Mutations to a minibinder for a Micromonospora SUKH-3 immunity protein

The target is the SUKH-3 immunity protein of a toxin-antitoxin system from Micromonospora.

Target sequence: MDPARALTPEQLVGLTGKLAGLRWSWSVAELDRALTELGWSVAAGPTRSGVVLRVGLAPVTDYAELSFSGPAATVLSAMVTAGAVGESEEAVAFRRDAFATAVRAVGAVLGAPADRRPGPAPEVRWAAASGILRVRDGGVFVELALLSPEYATSLDEEVARLADSAAEPSVDEEEW

Starting binder sequence: MEFFYGGNRYHYKAQVIIEKAQGNNEEAIKLLEELLEEMDDDEDLGQAIVELYIEELKEKLKQ

A model of the two together, with the target as the first chain:
Amino acid sequence: MDPARALTPEQLVGLTGKLAGLRWSWSVAELDRALTELGWSVAAGPTRSGVVLRVGLAPVTDYAELSFSGPAATVLSAMVTAGAVGESEEAVAFRRDAFATAVRAVGAVLGAPADRRPGPAPEVRWAAASGILRVRDGGVFVELALLSPEYATSLDEEVARLADSAAEPSVDEEEW
Amino acid sequence: MEFFYGGNRYHYKAQVIIEKAQGNNEEAIKLLEELLEEMDDDEDLGQAIVELYIEELKEKLKQ
């Protein structure tokens, strides 16, 4: 009985303003200052791999996640949808509509996106003060995330590597 | 390598479990505790997420 729900355009505009305006080196040592600027608190952790933040985005979720790689944070991710998981036509349509709404709301704040990536997991990216703001329909929920420049580069390199591997013939593995 | 999903994978998994339990918070807690038992020790952020959902459900049962 949990209804599908999404962040409202007003919530998305506010979240976009906070994430896009955050000035941060991505150093975990500066986490407390970044959270104070966002007005957020720790809900769980920190652990070695990250921290759960309390962000108060009811009715979707109270939480967002911030991932670490050693002394650096890499991605701050918030769910835009909840209760619309799975592959039913209704769930898929709900997420697609929420994705479009989120793209428009972020665009109302930041203007034209820097990058659009269509496909089965579509995403749109904008430049932000400290990294890259991304809206993505990942196939199970719609996500708004702030990515460090280093993490965004790593993702793009991995995608390129996978595409390269799929294109390569495996007929002559021992080149003599 | 899981840098596409991070801790959100477990946020999603927890929500699926809670939906399957259809408002039976005791059953949801049991299933979430089973998820914790299956997770690798190095999935510490995901474990923290699942534990938060368990704590919230336990708090609802006290009301």

All structures here are computer models, and each ranking is a prediction of binding drawn from the modeled interface, not a measurement.

Round 1. The mutation E56Y ranked worse than the starting design, which remained the reference. Glu56, in the binder's third helix, had lain against the target's Tyr63 and formed a hydrogen bond with it. With tyrosine there, the binder could not be placed reliably, which suggests that a bulky ring was a poor substitute for the carboxylate.

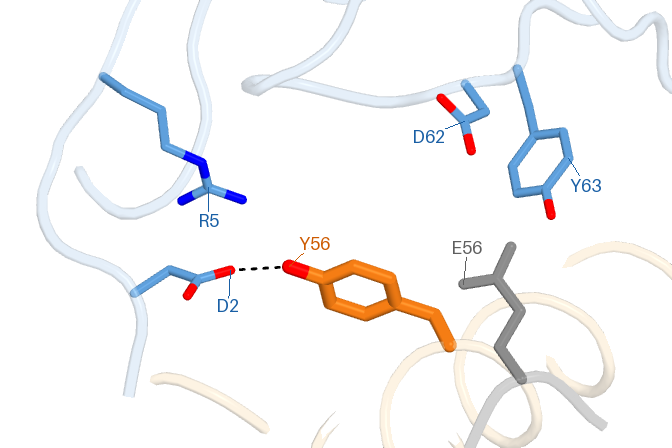
E56Y beside the target's Asp2, Arg5, Asp62 and Tyr63, with the old side chain in gray, the new one in orange and target residues in blue. Only one of the repeated predictions is pictured each time, with dashes for its possible hydrogen bonds; the text counts only contacts that most of the models share.

Round 2. Paired in helix 3, L45A and Y53W ranked worse and were dropped. The binder's Leu45 had covered the target's Ser49, Gly50 and Val51. Alanine made backbone hydrogen bonds to the target's Thr47 and Ser49 but no longer reached Val51. Trp53 only grazed the target's Thr61 and Met79, where tyrosine had made no lasting contact. Lost nonpolar coverage at position 45 was a plausible cost, though neither mutation was tested alone.

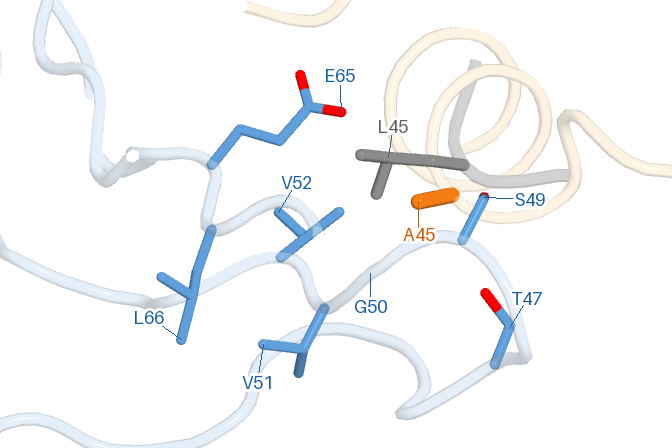
L45A near the target's Thr47, Ser49, Gly50 and Val51.

Round 3. D44K with Y53N ranked far worse, and the reference stood. Asp44 in helix 3 had made hydrogen bonds with the target's Thr47 and Ser49, and with the backbone of Arg48 and Ser49. The variant had no dependable binding position. Since the binder's Tyr53 had lacked a steady contact, the likelier cause was lysine, which cannot accept those bonds and brings positive charge near the target's Arg48.

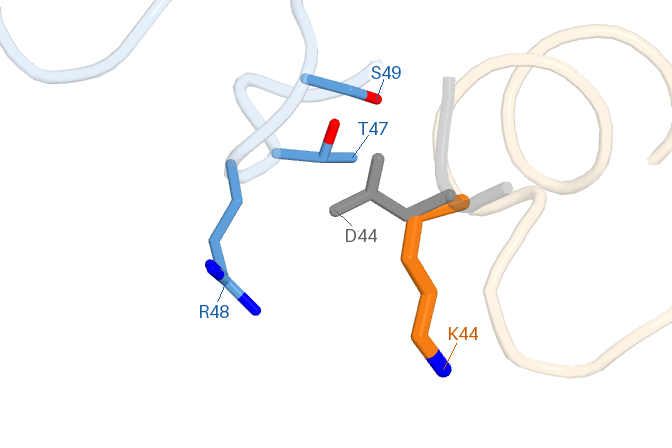
D44K at the target loop of Thr47, Arg48 and Ser49.

Round 4. The variant carrying V16L and L45Y ranked far worse and was discarded. Val16, in the binder's first helix, had only brushed the target's Val85, whereas Leu45 had sat directly over the target's Ser49 to Val51. Modeling found no convincing complex. A tyrosine ring may have been too large for the close approach beside the target's Gly50.

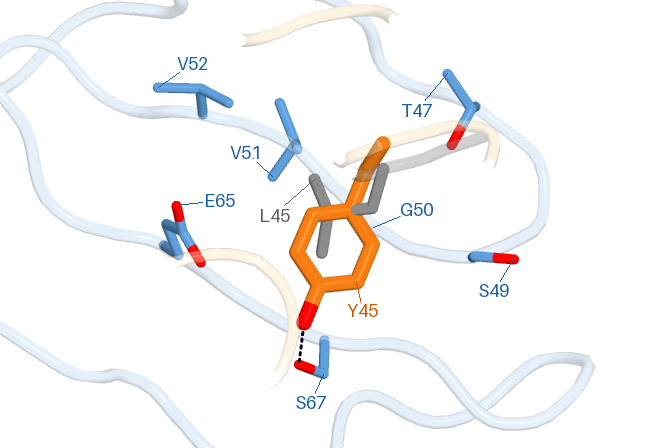
L45Y among the target's Ser49, Gly50, Val51 and Glu65.

Round 5. L45A, this time with L52D, ranked far worse, leaving the reference unchanged. Leu52 in helix 3 had rested on a largely nonpolar patch formed by the target's Ala43, Ala44, Val52 and Tyr63. The binder's placement became uncertain. Because L45A had still allowed a defined complex in round 2, a short, charged side chain on this patch probably added to the damage.

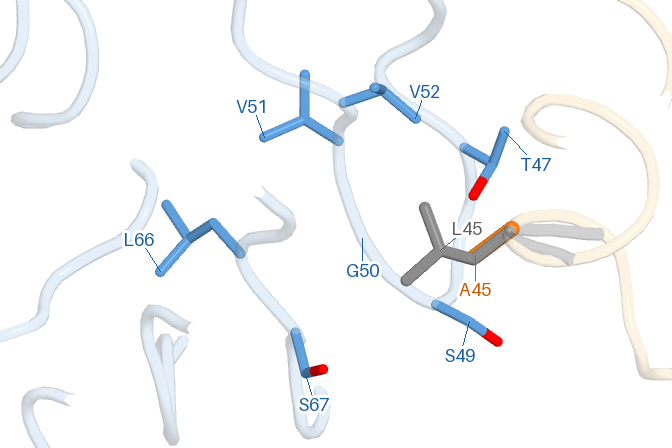
L45A near the target's Ser49, Gly50 and Val51, with the variant laid onto the earlier design's pose.

Round 6. V16W and L52I together ranked about level with the reference and were not adopted. The binder's Trp16 reached the target's Val85 and Gly86. Ile52 kept contact with the target's Val52 and Tyr63 but lost Ala43 and Ala44. A gain on helix 1 may have offset a loss on helix 3, or both mutations may have mattered little.

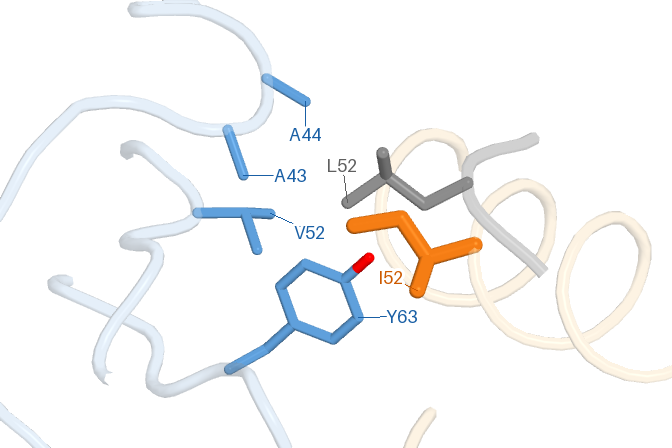
L52I facing the target's Ala43, Ala44, Val52 and Tyr63.

Round 7. F4Y with H11R ranked better and became the reference. Tyr4, in the binder's opening loop, retained a backbone hydrogen bond to the target's Arg136 and contact with Val159, and added Leu162. In helix 1, His11 had touched the target's Tyr63 and Met79 and formed a hydrogen bond with Glu65. Arg11 made a salt bridge with Glu65, hydrogen-bonded to Ser77 and lay along Met79 and Phe141. Its long stem and charged tip appeared to suit this mixed surface, although Tyr4 may have shared the credit.

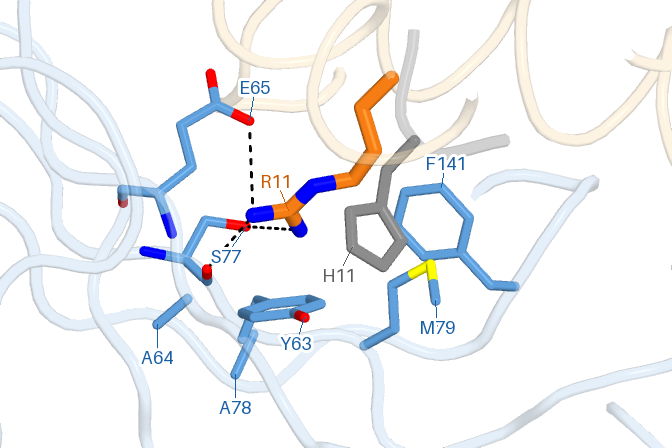
H11R with the target's Tyr63, Glu65, Ser77, Met79 and Phe141.

Round 8. Combining E19R with L45Y gave a design that ranked far worse and was set aside. Glu19 in helix 1 had leaned on the target's Val85, while the binder's Leu45 had contacted the target's Ser49 to Val51 and Glu65. No reliable arrangement emerged. The same result with a different partner in round 4 cast suspicion on Tyr45, without clearing Arg19.

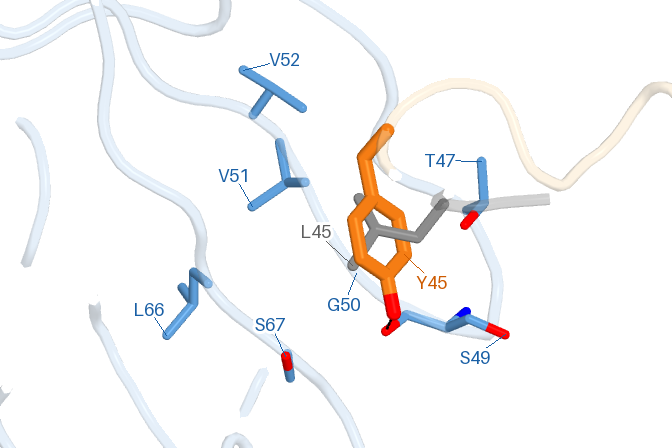
L45Y beside the target's Ser49, Gly50, Val51 and Val52.

Round 9. Y4W and E56F ranked far worse, so neither was kept. The binder's Tyr4 had rested against the target's Val159 and Leu162, and Glu56 had held its hydrogen bond to the target's Tyr63. The model could not settle on a complex. Phenylalanine cannot make that bond, and the result echoed round 1, but the larger ring at position 4 could also have contributed.

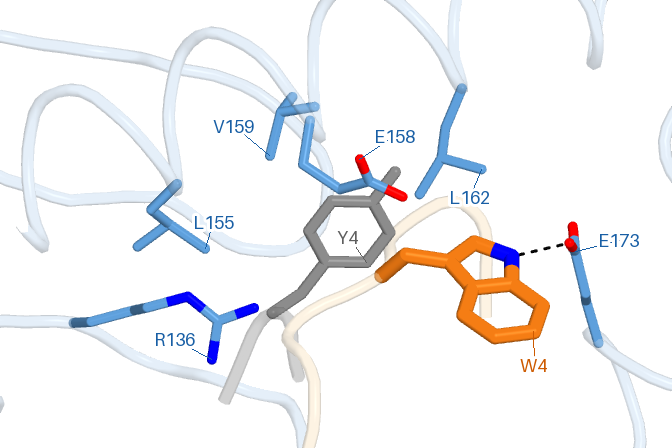
Y4W near the target's Arg136, Leu155, Val159 and Leu162.

Round 10. The pair G6V and L52F ranked worse and went no further. In the binder's loop, Val6 met the target's Tyr151 and Leu155, where glycine had made only faint contacts. Phe52 reached the target's Ala43 and Ala44 and kept Tyr63, but left Val52. Meanwhile the binder's Tyr5 lost its contacts with the target's Arg136 and Gly138. Replacing a flexible glycine with a branched residue may have disturbed the loop.

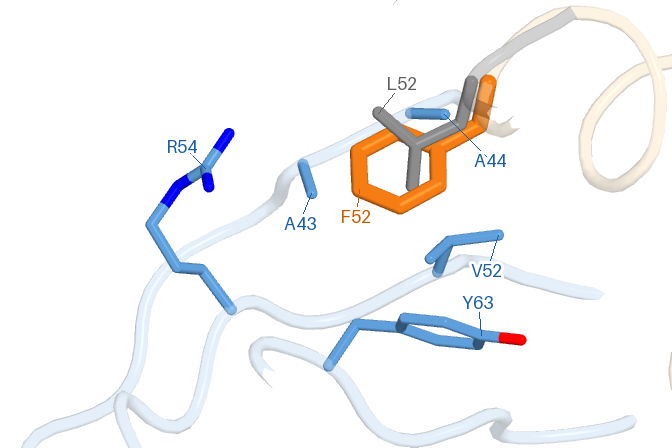
L52F over the target's Ala43, Ala44, Val52 and Tyr63.

Round 11. N8R with Y12I ranked worse, and the reference held. In the binder's loop, Arg8 kept the asparagine's backbone hydrogen bond to the target's Glu65, and gained a salt bridge with Glu143 and a hydrogen bond to Tyr151. It also came close to the target's like-charged Arg134. Ile12 in helix 1 touched the target's Phe141 as well as Val140. The binder shifted, and its Tyr5 left the target's Arg136 and Gly138. Repulsion or displacement may have outweighed the new bonds.

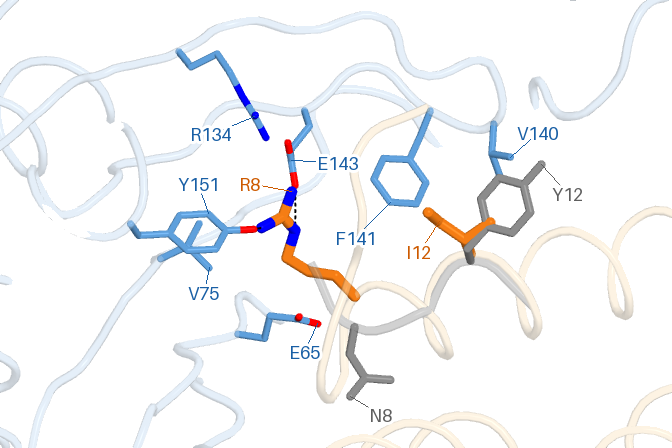
N8R and Y12I among the target's Glu65, Arg134, Val140, Phe141, Glu143 and Tyr151.

Round 12. Introducing Y4L and L52M produced a design that ranked worse and was not retained. The binder's Leu4 kept none of the tyrosine's contacts with the target's Arg136, Val159 and Leu162, whereas Met52 touched the target's Val52 and Tyr63 just as leucine had. The binder moved, and its Arg11 lost the salt bridge to the target's Glu65. These changes pointed more toward position 4 than position 52.

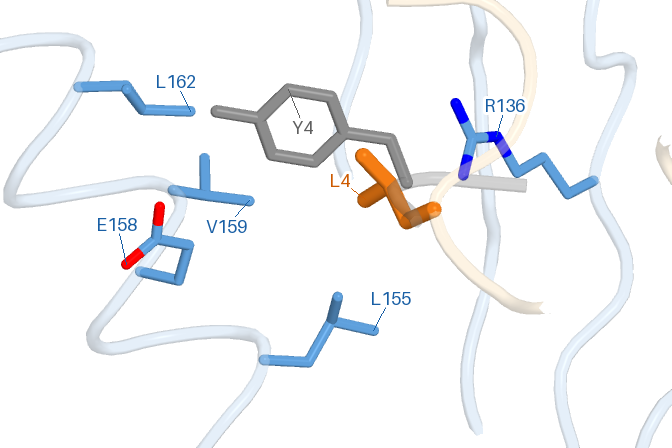
Y4L near the target's Arg136, Val159 and Leu162.

Round 13. M1N and G7P ranked better, giving a new reference. The binder's Asn1 only skimmed the target's Glu87 and Val140, where methionine had had no stable contact. Gly7 had brushed the target's Glu65, and Pro7 now sat against Ser77. The binder shifted: its Tyr4 gained the target's Val140 and Phe141, and its Asn8 hydrogen-bonded to Ser77, while its Tyr5 lost Arg136 and Gly138. Proline may have stiffened the loop in a useful shape, though its effect was not isolated.

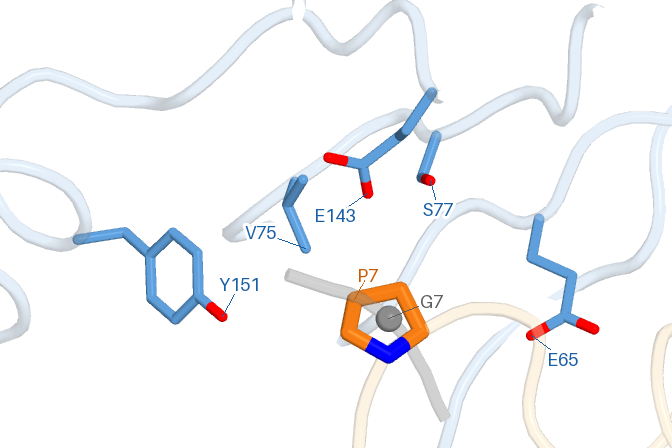
G7P beside the target's Glu65, Val75 and Ser77.

Round 14. Two helix 1 mutations, Y12F and E19D, ranked better and were carried forward. Phe12 kept the tyrosine's contacts with the target's Met79, Val85, Val140 and Phe141, a nonpolar group with little apparent need for a hydroxyl. Glu19 had made only glancing contacts, but Asp19 formed a salt bridge with the target's Arg5, despite lying near the target's Asp2. Either the more hydrophobic ring or the new charge pair could have explained the gain.

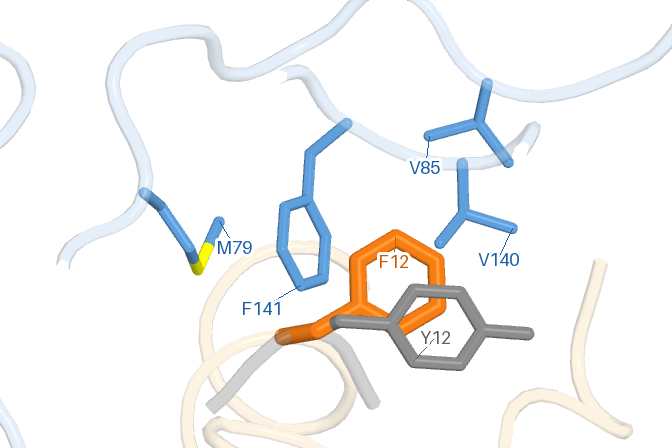
Y12F against the target's Met79, Val85, Val140 and Phe141.

Round 15. L52D with E56K ranked far worse and was rejected. The binder's Leu52 had contacted the target's Ala43 and Tyr63, and Glu56 had hydrogen-bonded to the same tyrosine. The variant yielded no trustworthy placement. Both residues serving the target's Tyr63 had changed character at once, so the loss could not be assigned to one.

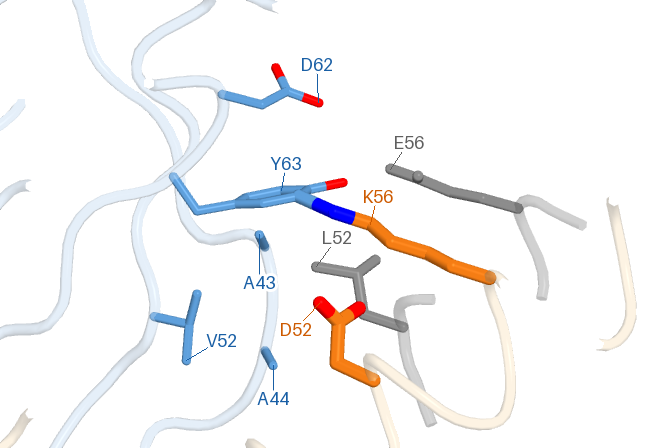
L52D and E56K around the target's Ala43, Ala44, Val52, Asp62 and Tyr63.

Round 16. Together, Y4N and L52R ranked worse, and the reference stayed in place. The binder's Asn4 gave up the tyrosine's contacts with the target's Val140 and Phe141. Arg52 still lay against the target's Ala43 and Tyr63, and even hydrogen-bonded to Tyr63, but approached the positive Arg54. Its long stem may have partly stood in for leucine, with repulsion or the missing ring at position 4 accounting for the decline.

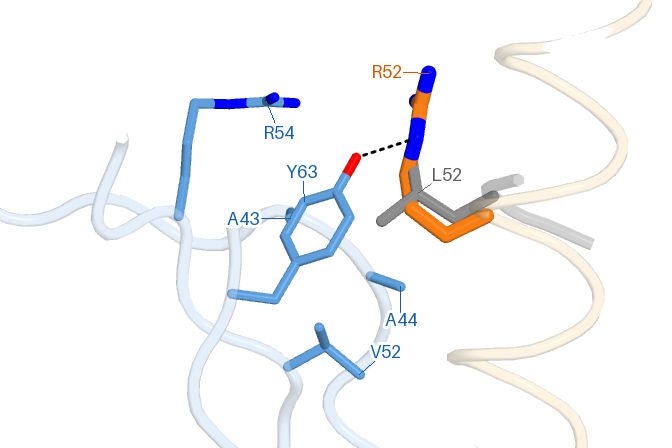
L52R with the target's Ala43, Arg54 and Tyr63.

Round 17. On its own, Y53I ranked better and became the reference. Tyr53 in helix 3 had by then come to rest against the target's Tyr63, whereas isoleucine made no lasting contact with the target. The binder's Arg11 also lost a hydrogen bond to the backbone of the target's Val60. The contacts did not explain the improvement.

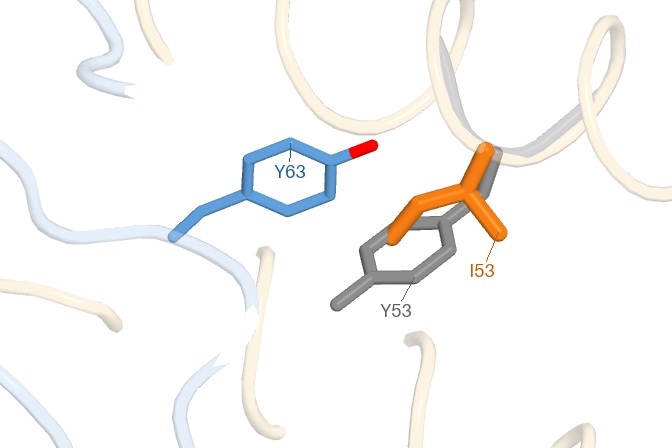
Y53I near the target's Tyr63.

Round 18. The single mutation Q15R ranked far worse and was left behind. Gln15 in helix 1 had only grazed the target's Arg5 and Ala82, and arginine gained a salt bridge with the target's Asp2. However, the binder's Arg11 lost its salt bridge to the target's Asp62, and its Asn8 lost contact with Glu65 and a hydrogen bond to the Ser77 backbone. A peripheral charge pair seemed to have come at the expense of more central interactions.

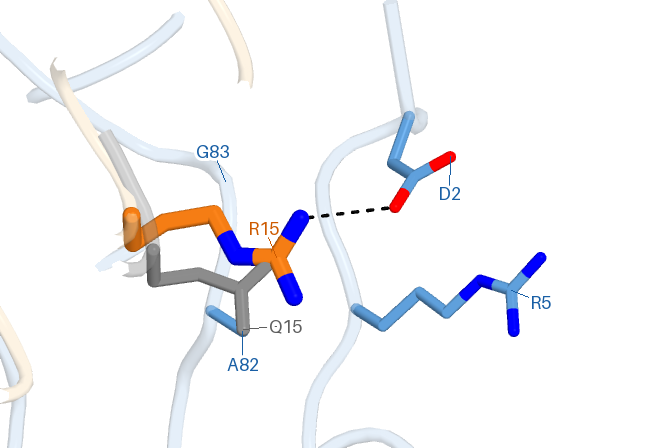
Q15R among the target's Asp2, Arg5, Ala82 and Gly83.

Round 19. D19I with L45E ranked far worse and was not taken up. Isoleucine could not reproduce the salt bridge from the binder's Asp19 to the target's Arg5. Glutamate put a negative charge where the binder's Leu45 had touched the target's Ser49 to Val51 and the acidic Glu65. Either could have explained why no credible complex was found.

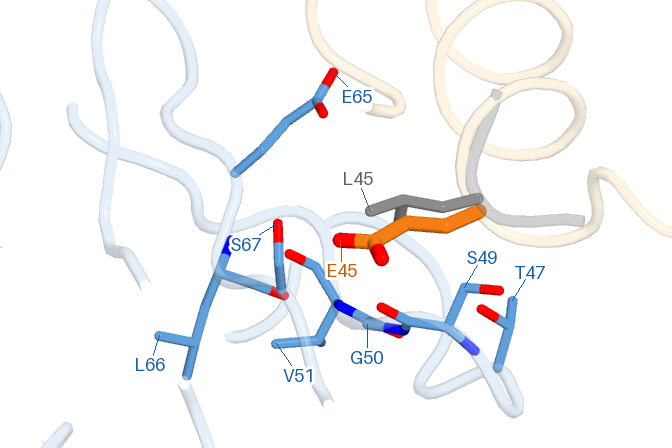
L45E near the target's Ser49, Gly50, Val51 and Glu65, with the variant laid onto the earlier design's pose.

The best design was the reference from round 17, carrying M1N, F4Y, G7P, H11R, Y12F, E19D and Y53I. It ranked far better than the start, and its interface was predicted with confidence.

Final binder sequence: NEFYYGPNRYRFKAQVIIDKAQGNNEEAIKLLEELLEEMDDDEDLGQAIVELIIEELKEKLKQ

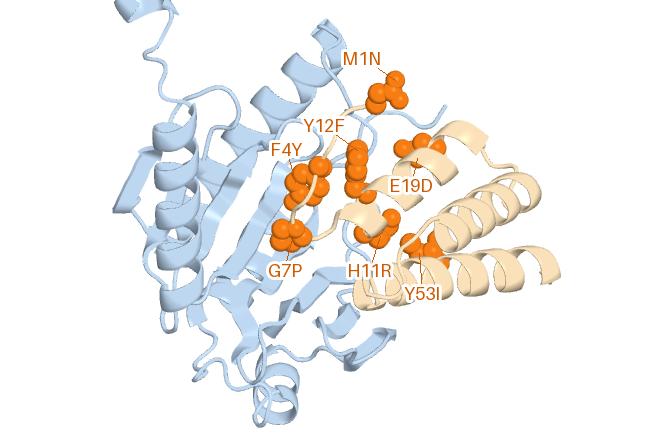
The final complex, with the target in pale blue, the binder in pale orange and side chains that differ from the start as orange spheres.

In the binder's opening loop and first helix, the predictions favored aromatic residues at positions 4 and 12, where Tyr4 and Phe12 shared the target's Val140 and Phe141. Between them, Pro7 and Asn8 met the target's Ser77, and Arg11 lay along Met79 with a final salt bridge to Asp62. Asp19 paired with the target's Arg5. Apart from Asn8, which was there from the start, these residues arrived in paired mutations, so their individual worth remained uncertain.

On helix 3, the predictions favored keeping an acidic residue at each end of a nonpolar stretch. Asp44 hydrogen-bonded to the target's Thr47 to Ser49 loop, and Glu56 bonded to Tyr63 and formed a salt bridge with Arg54. The medium-sized aliphatic side chains of Leu45, Ile49 and Leu52 covered the target's strands around Ala43, Val51, Val52 and Tyr63. Isoleucine was preferred to tyrosine at position 53 without contacting the target.

The clearest choices to avoid, each tested alone, were tyrosine at binder position 56 and arginine at 15. Evidence from paired mutations also weighed against lysine at 44, a smaller, aromatic or acidic residue at 45, aspartate at 52, and replacing Tyr4 with leucine, asparagine or tryptophan. The predictions did not reward a new salt bridge when established contacts were lost along with it.